Q: What is the target?

A: A bacterial toxin of the YafQ family, part of a toxin–antitoxin addiction module.

Q: And these are the sequences.

Target: MAKYTILYHRKFVKDYEKLSNNDRLLVDEVIEKLANGEILDQKYKDHKLKGNLKDFRECHVKPDLLLMYEIQENILHLNLMRVGSHSDLFKK

Starting minibinder: SEEELRAEIRQLAAEALAELGVDDPGEVDALFDMYDFQVRQQGEEAFRALSHEQKLAAAKTQFRFLLRNFQ

Predicted starting complex, target first:
Amino acid sequence: MAKYTILYHRKFVKDYEKLSNNDRLLVDEVIEKLANGEILDQKYKDHKLKGNLKDFRECHVKPDLLLMYEIQENILHLNLMRVGSHSDLFKK
Amino acid sequence: SEEELRAEIRQLAAEALAELGVDDPGEVDALFDMYDFQVRQQGEEAFRALSHEQKLAAAKTQFRFLLRNFQ
């Protein structure tokens, strides 16, 4: 049983549906790790965001495929916010 | 029945949108379609293991989160 309940932001759903099947599989694998409470390998470059996004984290599913998420530890929610290229997430 | 459950879940989507002042059946359909995405991603076996009441509570939580504004 996963440690966290997964919630999907409407922007994430739209982002995810634009991905190729191969990219969706890679994203799903990382989401499963996060939902189980696994600590991501250093290759994923997982880190907190800054500024107005300081409540969120980002990791690199692959070099230009980023997953933006938030963990609300007090209620064990894994909130999936966005997924896509750096330009997709940070350019509007 | 599953048909009754889906109707109840769709009503929860309508209620979530009404809280934001949205009274549009097309928006309810769109929100309900996004909920179907969540069921597919979590796996139907895990969804089926939930009680009727748990399914409704989970749907309500998801609809509120799907509608959350940020940035």

Where is the site?

A: It spans the target's strand residues I6 to Y8, H9 and the helix after it, plus nearby F56, E70, N79 and M81. The binder meets it with helix 2, helix 4 and the tail. All structures and binding outcomes here come from computation, not measurement.

Q: Is E27→L/N69→Y favourable? Binder E27 has no steady contact, and N69 grazes target H9.

A: No, it is predicted to be unfavourable. The mutant has no reliable placement, and the old contacts don't explain why.

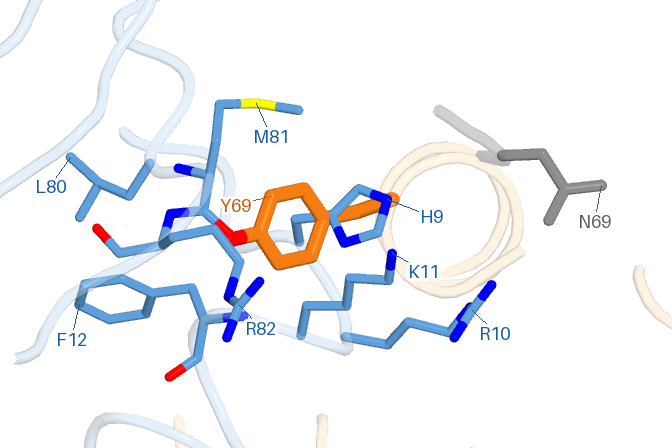
N69→Y near target H9 and M81, with old side chains gray, new ones orange and target residues blue. These views use one predicted model apiece and draw its polar contacts as dashes; the text follows the consensus of the predictions, so the two can differ.

Q: What is F65→Q/R68→L likely to do? Binder F65 rests on target L7, Y8, H9, N79 and M81; R68 hydrogen-bonds to the H9 backbone and pairs with E70.

A: It is predicted to diminish binding. Docking becomes uncertain, plausibly because a central ring and a salt bridge go together.

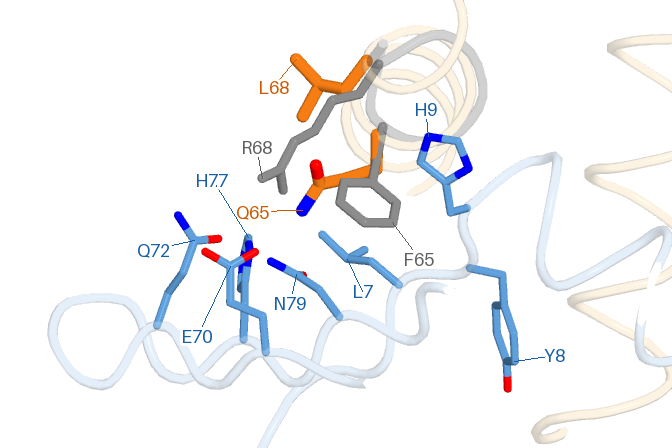
F65→Q/R68→L near target L7, H9 and E70.

Q: Is F65→W/F70→T worth it? Besides F65, this changes binder F70, which covers target H9, K11, F56, M81 and R82 and bonds to the K11 backbone.

A: Probably not; binding is predicted to fall, with no clear pose. Tryptophan may be too bulky, or threonine too small.

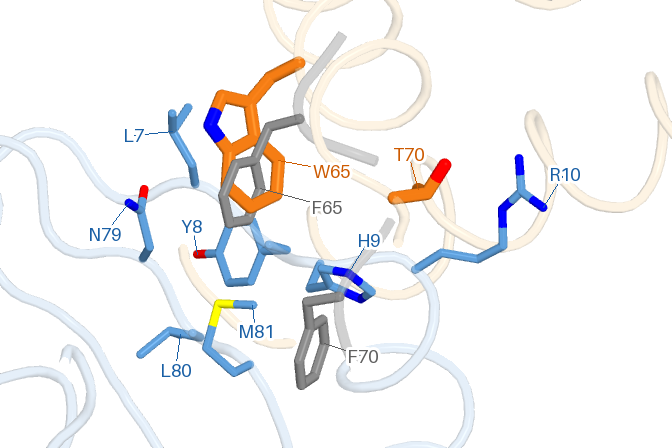
F65→W/F70→T near target L7, H9 and M81.

Q: Is F65→K/F70→Q, at the same two rings, favourable?

A: No, weaker binding is predicted, along with an unsettled pose. Polar side chains probably cover the greasy surface around target M81 poorly.

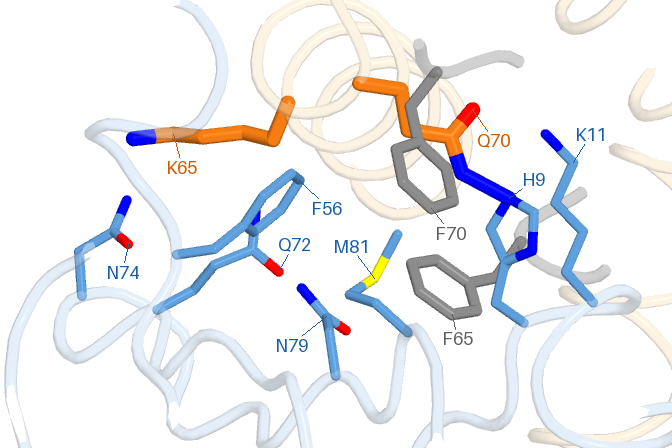
F65→K/F70→Q near target H9, F56 and M81.

Q: What might Q62→R/L67→D do? Binder Q62 bonds to the backbone of target I6 and Y8 and leans on L7; L67 brushes R10.

A: Likely nothing to predicted binding. R62 only skims target T5, I6 and L7, D67 still brushes R10, and binder M34 gains target Y8. The lost hydrogen bonds seem dispensable, so the starting design stays.

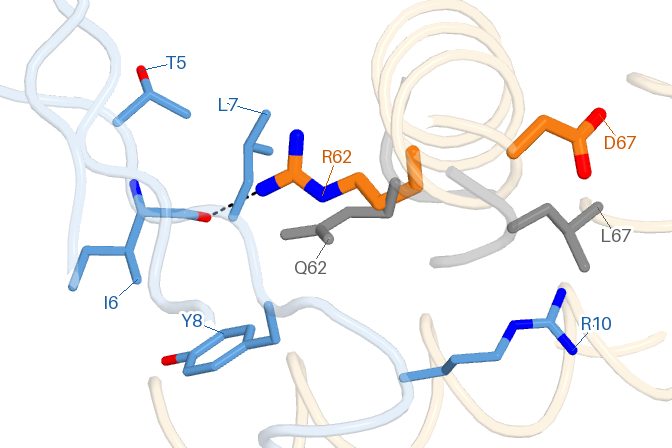
Q62→R/L67→D near target I6, L7 and R10.

Q: Is Q62→F/F65→W worth it? Both old residues lie against target L7.

A: Probably not; weaker binding is expected, and no convincing pose emerges. Two enlarged side chains a helical turn apart may crowd the target's strand.

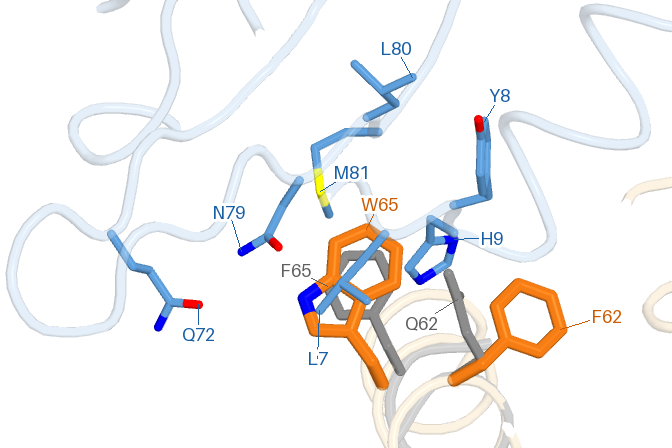
Q62→F/F65→W near target L7, Y8 and H9.

Q: Is D33→L/Q38→A favourable? Binder D33 has no steady partner, and Q38 sits against target Y8.

A: Yes, it is predicted to be favourable, and becomes the best design so far. L33 has no steady partner either, and A38 keeps Y8. Binder M34 gains target K14, while binder Q42 reaches target Y8 and bonds to the I6 backbone. Alanine may let the helix settle closer, though neither mutation is isolated.

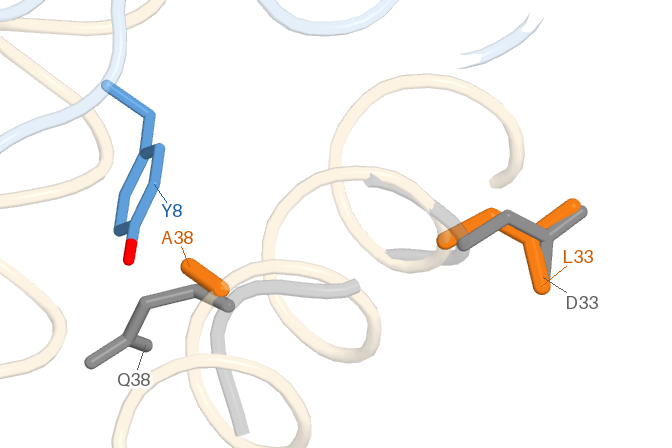
D33→L/Q38→A with target Y8.

Q: On that design, what would T61→Q/N69→Y do? Binder T61 touches target L7; N69 now has no steady contact.

A: It is expected to diminish binding greatly, with no dependable pose. Glutamine may fit poorly beside L7, or tyrosine may lack room.

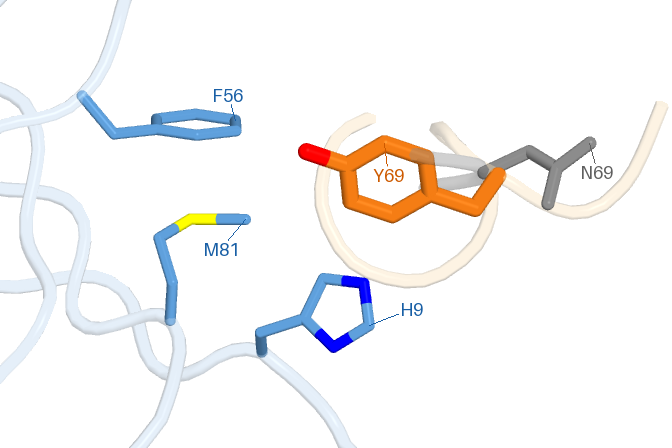
N69→Y near target H9, F56 and M81.

Q: Is Y35→M/N69→Y worth it? Neither binder residue steadily touches the target.

A: Probably not; a large drop is predicted, and placement is uncertain. Lost contacts can't account for it. Y69 might compete with neighbouring F70, or Y35 might support the binder's fold.

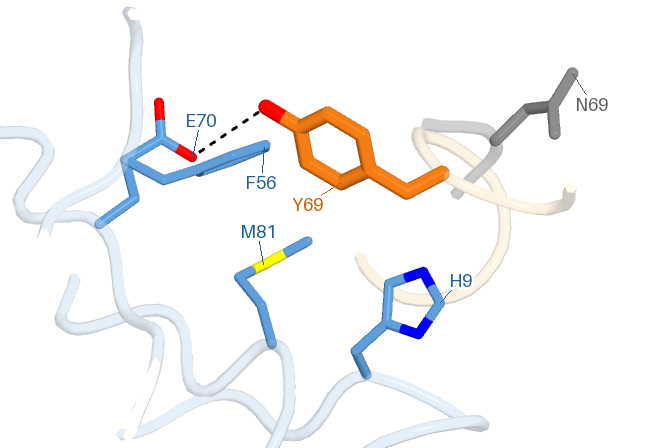
N69→Y near target H9, F56, E70 and M81.

Q: Is Q62→R/F65→L favourable? Binder Q62 now touches target L7 and Y8, bonding to the latter's backbone, and F65 keeps its original contacts.

A: No, it is modelled as strongly unfavourable, without a trustworthy pose. R62 was tolerated earlier, so suspicion falls on leucine, which lacks the ring's broad face.

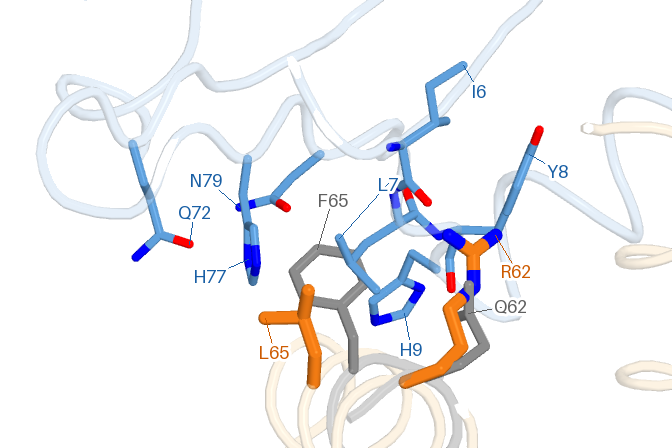
Q62→R/F65→L near target L7, Y8 and H9.

Q: What about Q62→L/F70→L? Binder Q62 lies along the target's strand, and F70 still covers the patch around target F56 and M81.

A: Much weaker binding is predicted, with no clear docking. A backbone hydrogen bond and an aromatic ring both go, and either could matter.

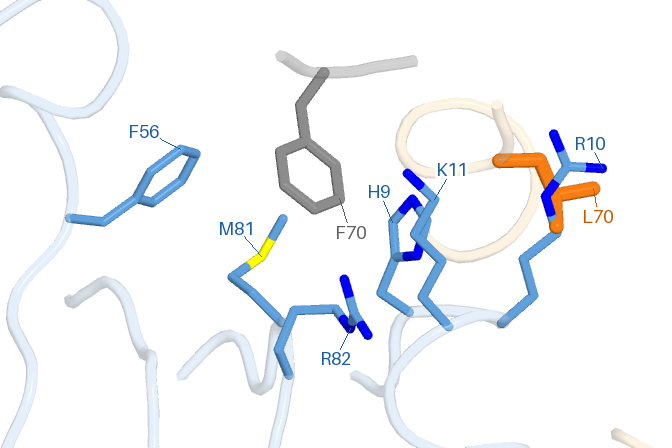
F70→L near target H9, F56 and M81.

Q: Is N69→Y/F70→R worth it? Binder N69 is free of steady contacts, and F70 occupies that same patch.

A: Probably, yes. A large gain is predicted, making this the best design so far. The pose shifts: Y69 covers target F56 and M81 and makes a backbone hydrogen bond with H9. Binder L33 gains target R10 and V13, while binder M34 leaves K14 and Q42 loses its contacts. R70 sits near target R10, a like charge, so its own merit is doubtful. The earlier Y69 mutants all kept F70, suggesting that the patch has room for just one ring.

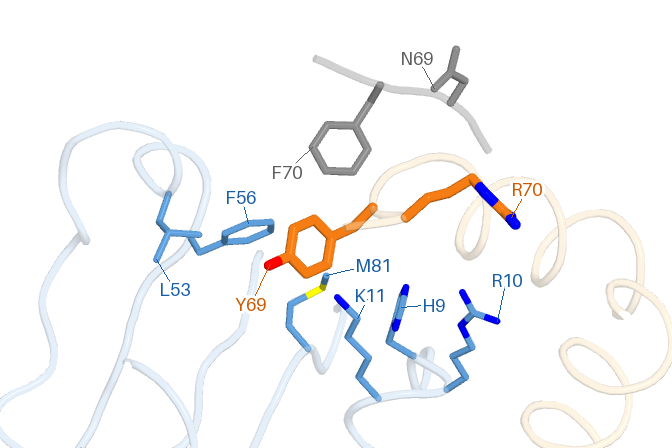
N69→Y/F70→R near target H9, R10, F56 and M81.

Q: From there, is L33→F/M34→Q favourable? Binder L33 lies on target R10 and V13, and M34 on H9 and R10.

A: No, predicted binding falls sharply and the pose is unresolved. Added bulk at 33 or polarity at 34 may spoil the fit against the target's helix.

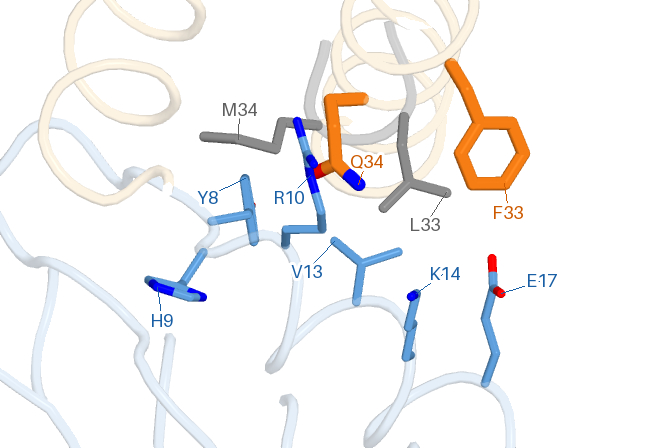
L33→F/M34→Q near target H9, R10 and V13.

Q: What is M34→I/Y69→L likely to do? Both old residues meet target H9; M34 also touches R10, and Y69 covers F56 and M81.

A: Likely diminish predicted binding greatly. I34 touches target R10 and V13, while L69 keeps H9 and M81 but loses F56 and the hydrogen bond. Binder Q62 regains the strand, but L33 loses its contacts and F65 leaves target M81. Leucine may be too short to span the patch.

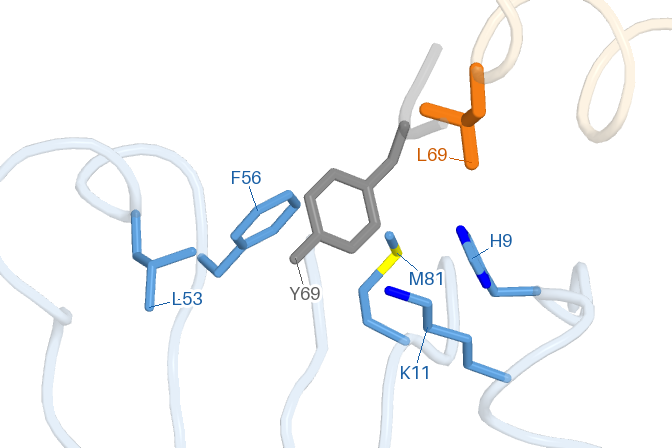
Y69→L near target H9, F56 and M81.

Q: Is L33→Y/A38→P worth it? Binder L33 rests on target R10 and V13, and A38 on Y8.

A: Probably not; a steep fall is expected, with no credible pose. Proline probably disrupts helix 2, and tyrosine may be too large.

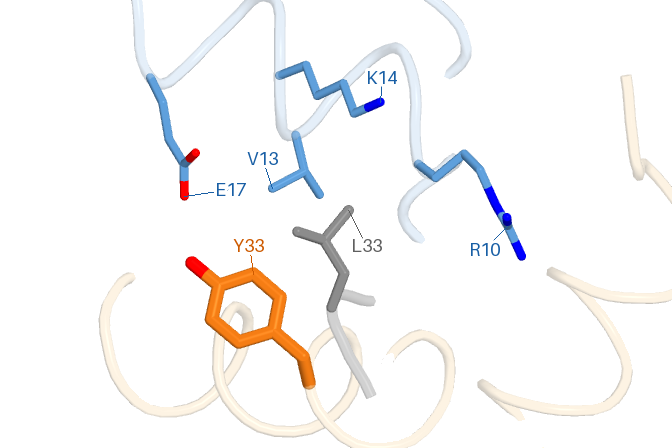
L33→Y near target R10, V13 and K14.

Q: Is L33→E/T61→I favourable? This changes the same leucine, plus binder T61 on target L7.

A: No, it is predicted to be very unfavourable. E33 finds no steady partner, and I61 only grazes target L7 and H77. Binder M34 and Q62 gain packing, but F65 loses target M81, L66 loses R10, and R68 loses its salt bridge. Both helices seem to sit differently.

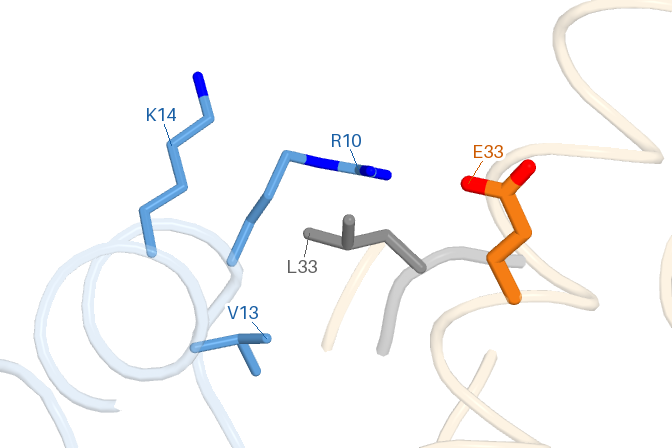
L33→E near target R10, V13 and K14.

Q: What would R68→I/Q71→R do? Binder R68 pairs with target E70 and touches Q72; Q71 brushes K11.

A: It is expected to weaken binding severely, leaving the pose uncertain. Isoleucine cannot form the salt bridge, and R71 may be repelled by target K11.

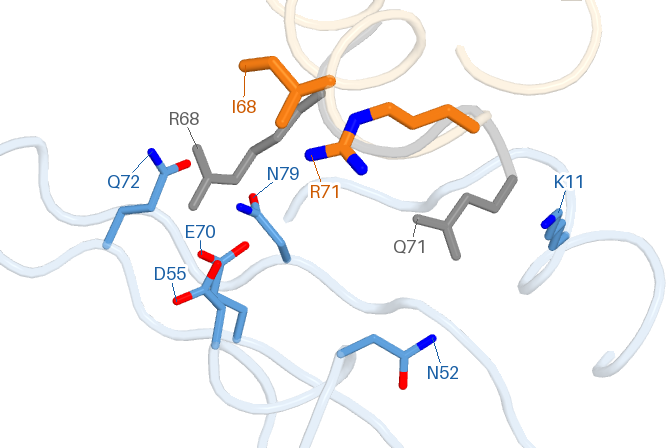
R68→I/Q71→R near target K11, E70 and Q72.

Q: Is L66→E/Y69→K worth it? Binder L66 lies against target R10, and Y69 against F56 and M81.

A: Probably not; binding is predicted to fall a long way. E66 forms a salt bridge with target R10, and K69 forms one with E70 while touching H9 and M81. Binder Q62 bonds to the Y8 backbone. But target F56 is uncovered, binder R68 loses E70 and L33 loses R10. The new charge pairs apparently cannot replace what is lost.

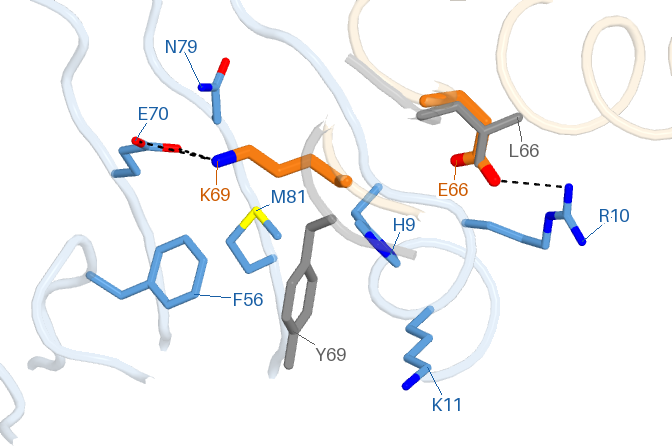
L66→E/Y69→K near target R10, F56 and E70.

Q: Which design is best overall?

A: The one carrying D33→L/Q38→A/N69→Y/F70→R, with a confidently modelled interface and far better predicted binding than the start.

Final sequence: SEEELRAEIRQLAAEALAELGVDDPGEVDALFLMYDFAVRQQGEEAFRALSHEQKLAAAKTQFRFLLRYRQ

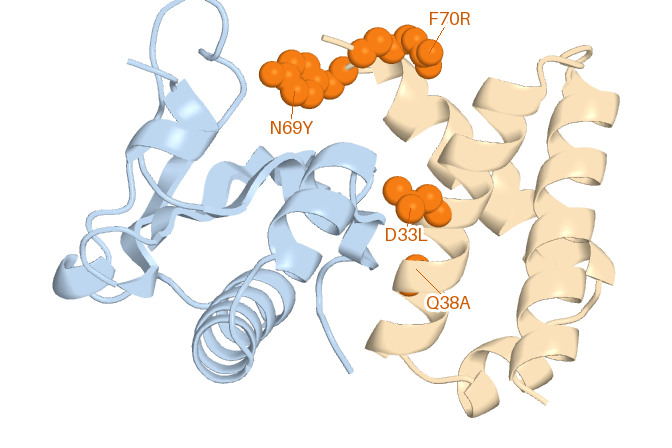
The final complex, with the target pale blue, the binder pale orange and changed side chains as orange spheres.

Q: What does this target want from a binder?

A: The predictions favor broad nonpolar packing with charge pairs at the edges. Binder F65 covers target L7 to H9, N79 and M81, and Y69 covers F56 and M81. Binder F37 and Q41, never varied, lie on target Y8 and Y16. Leucine at 33 and 66 and methionine at 34 pack around target R10, with small A38 on Y8 and T61 on L7. Binder R68 pairs with target E70, and R40 with E17.

The predictions argue against replacing F65, keeping rings at both 69 and 70, putting proline in helix 2, or trading packing for salt bridges. Since every mutation came paired, these preferences for single positions remain inferences.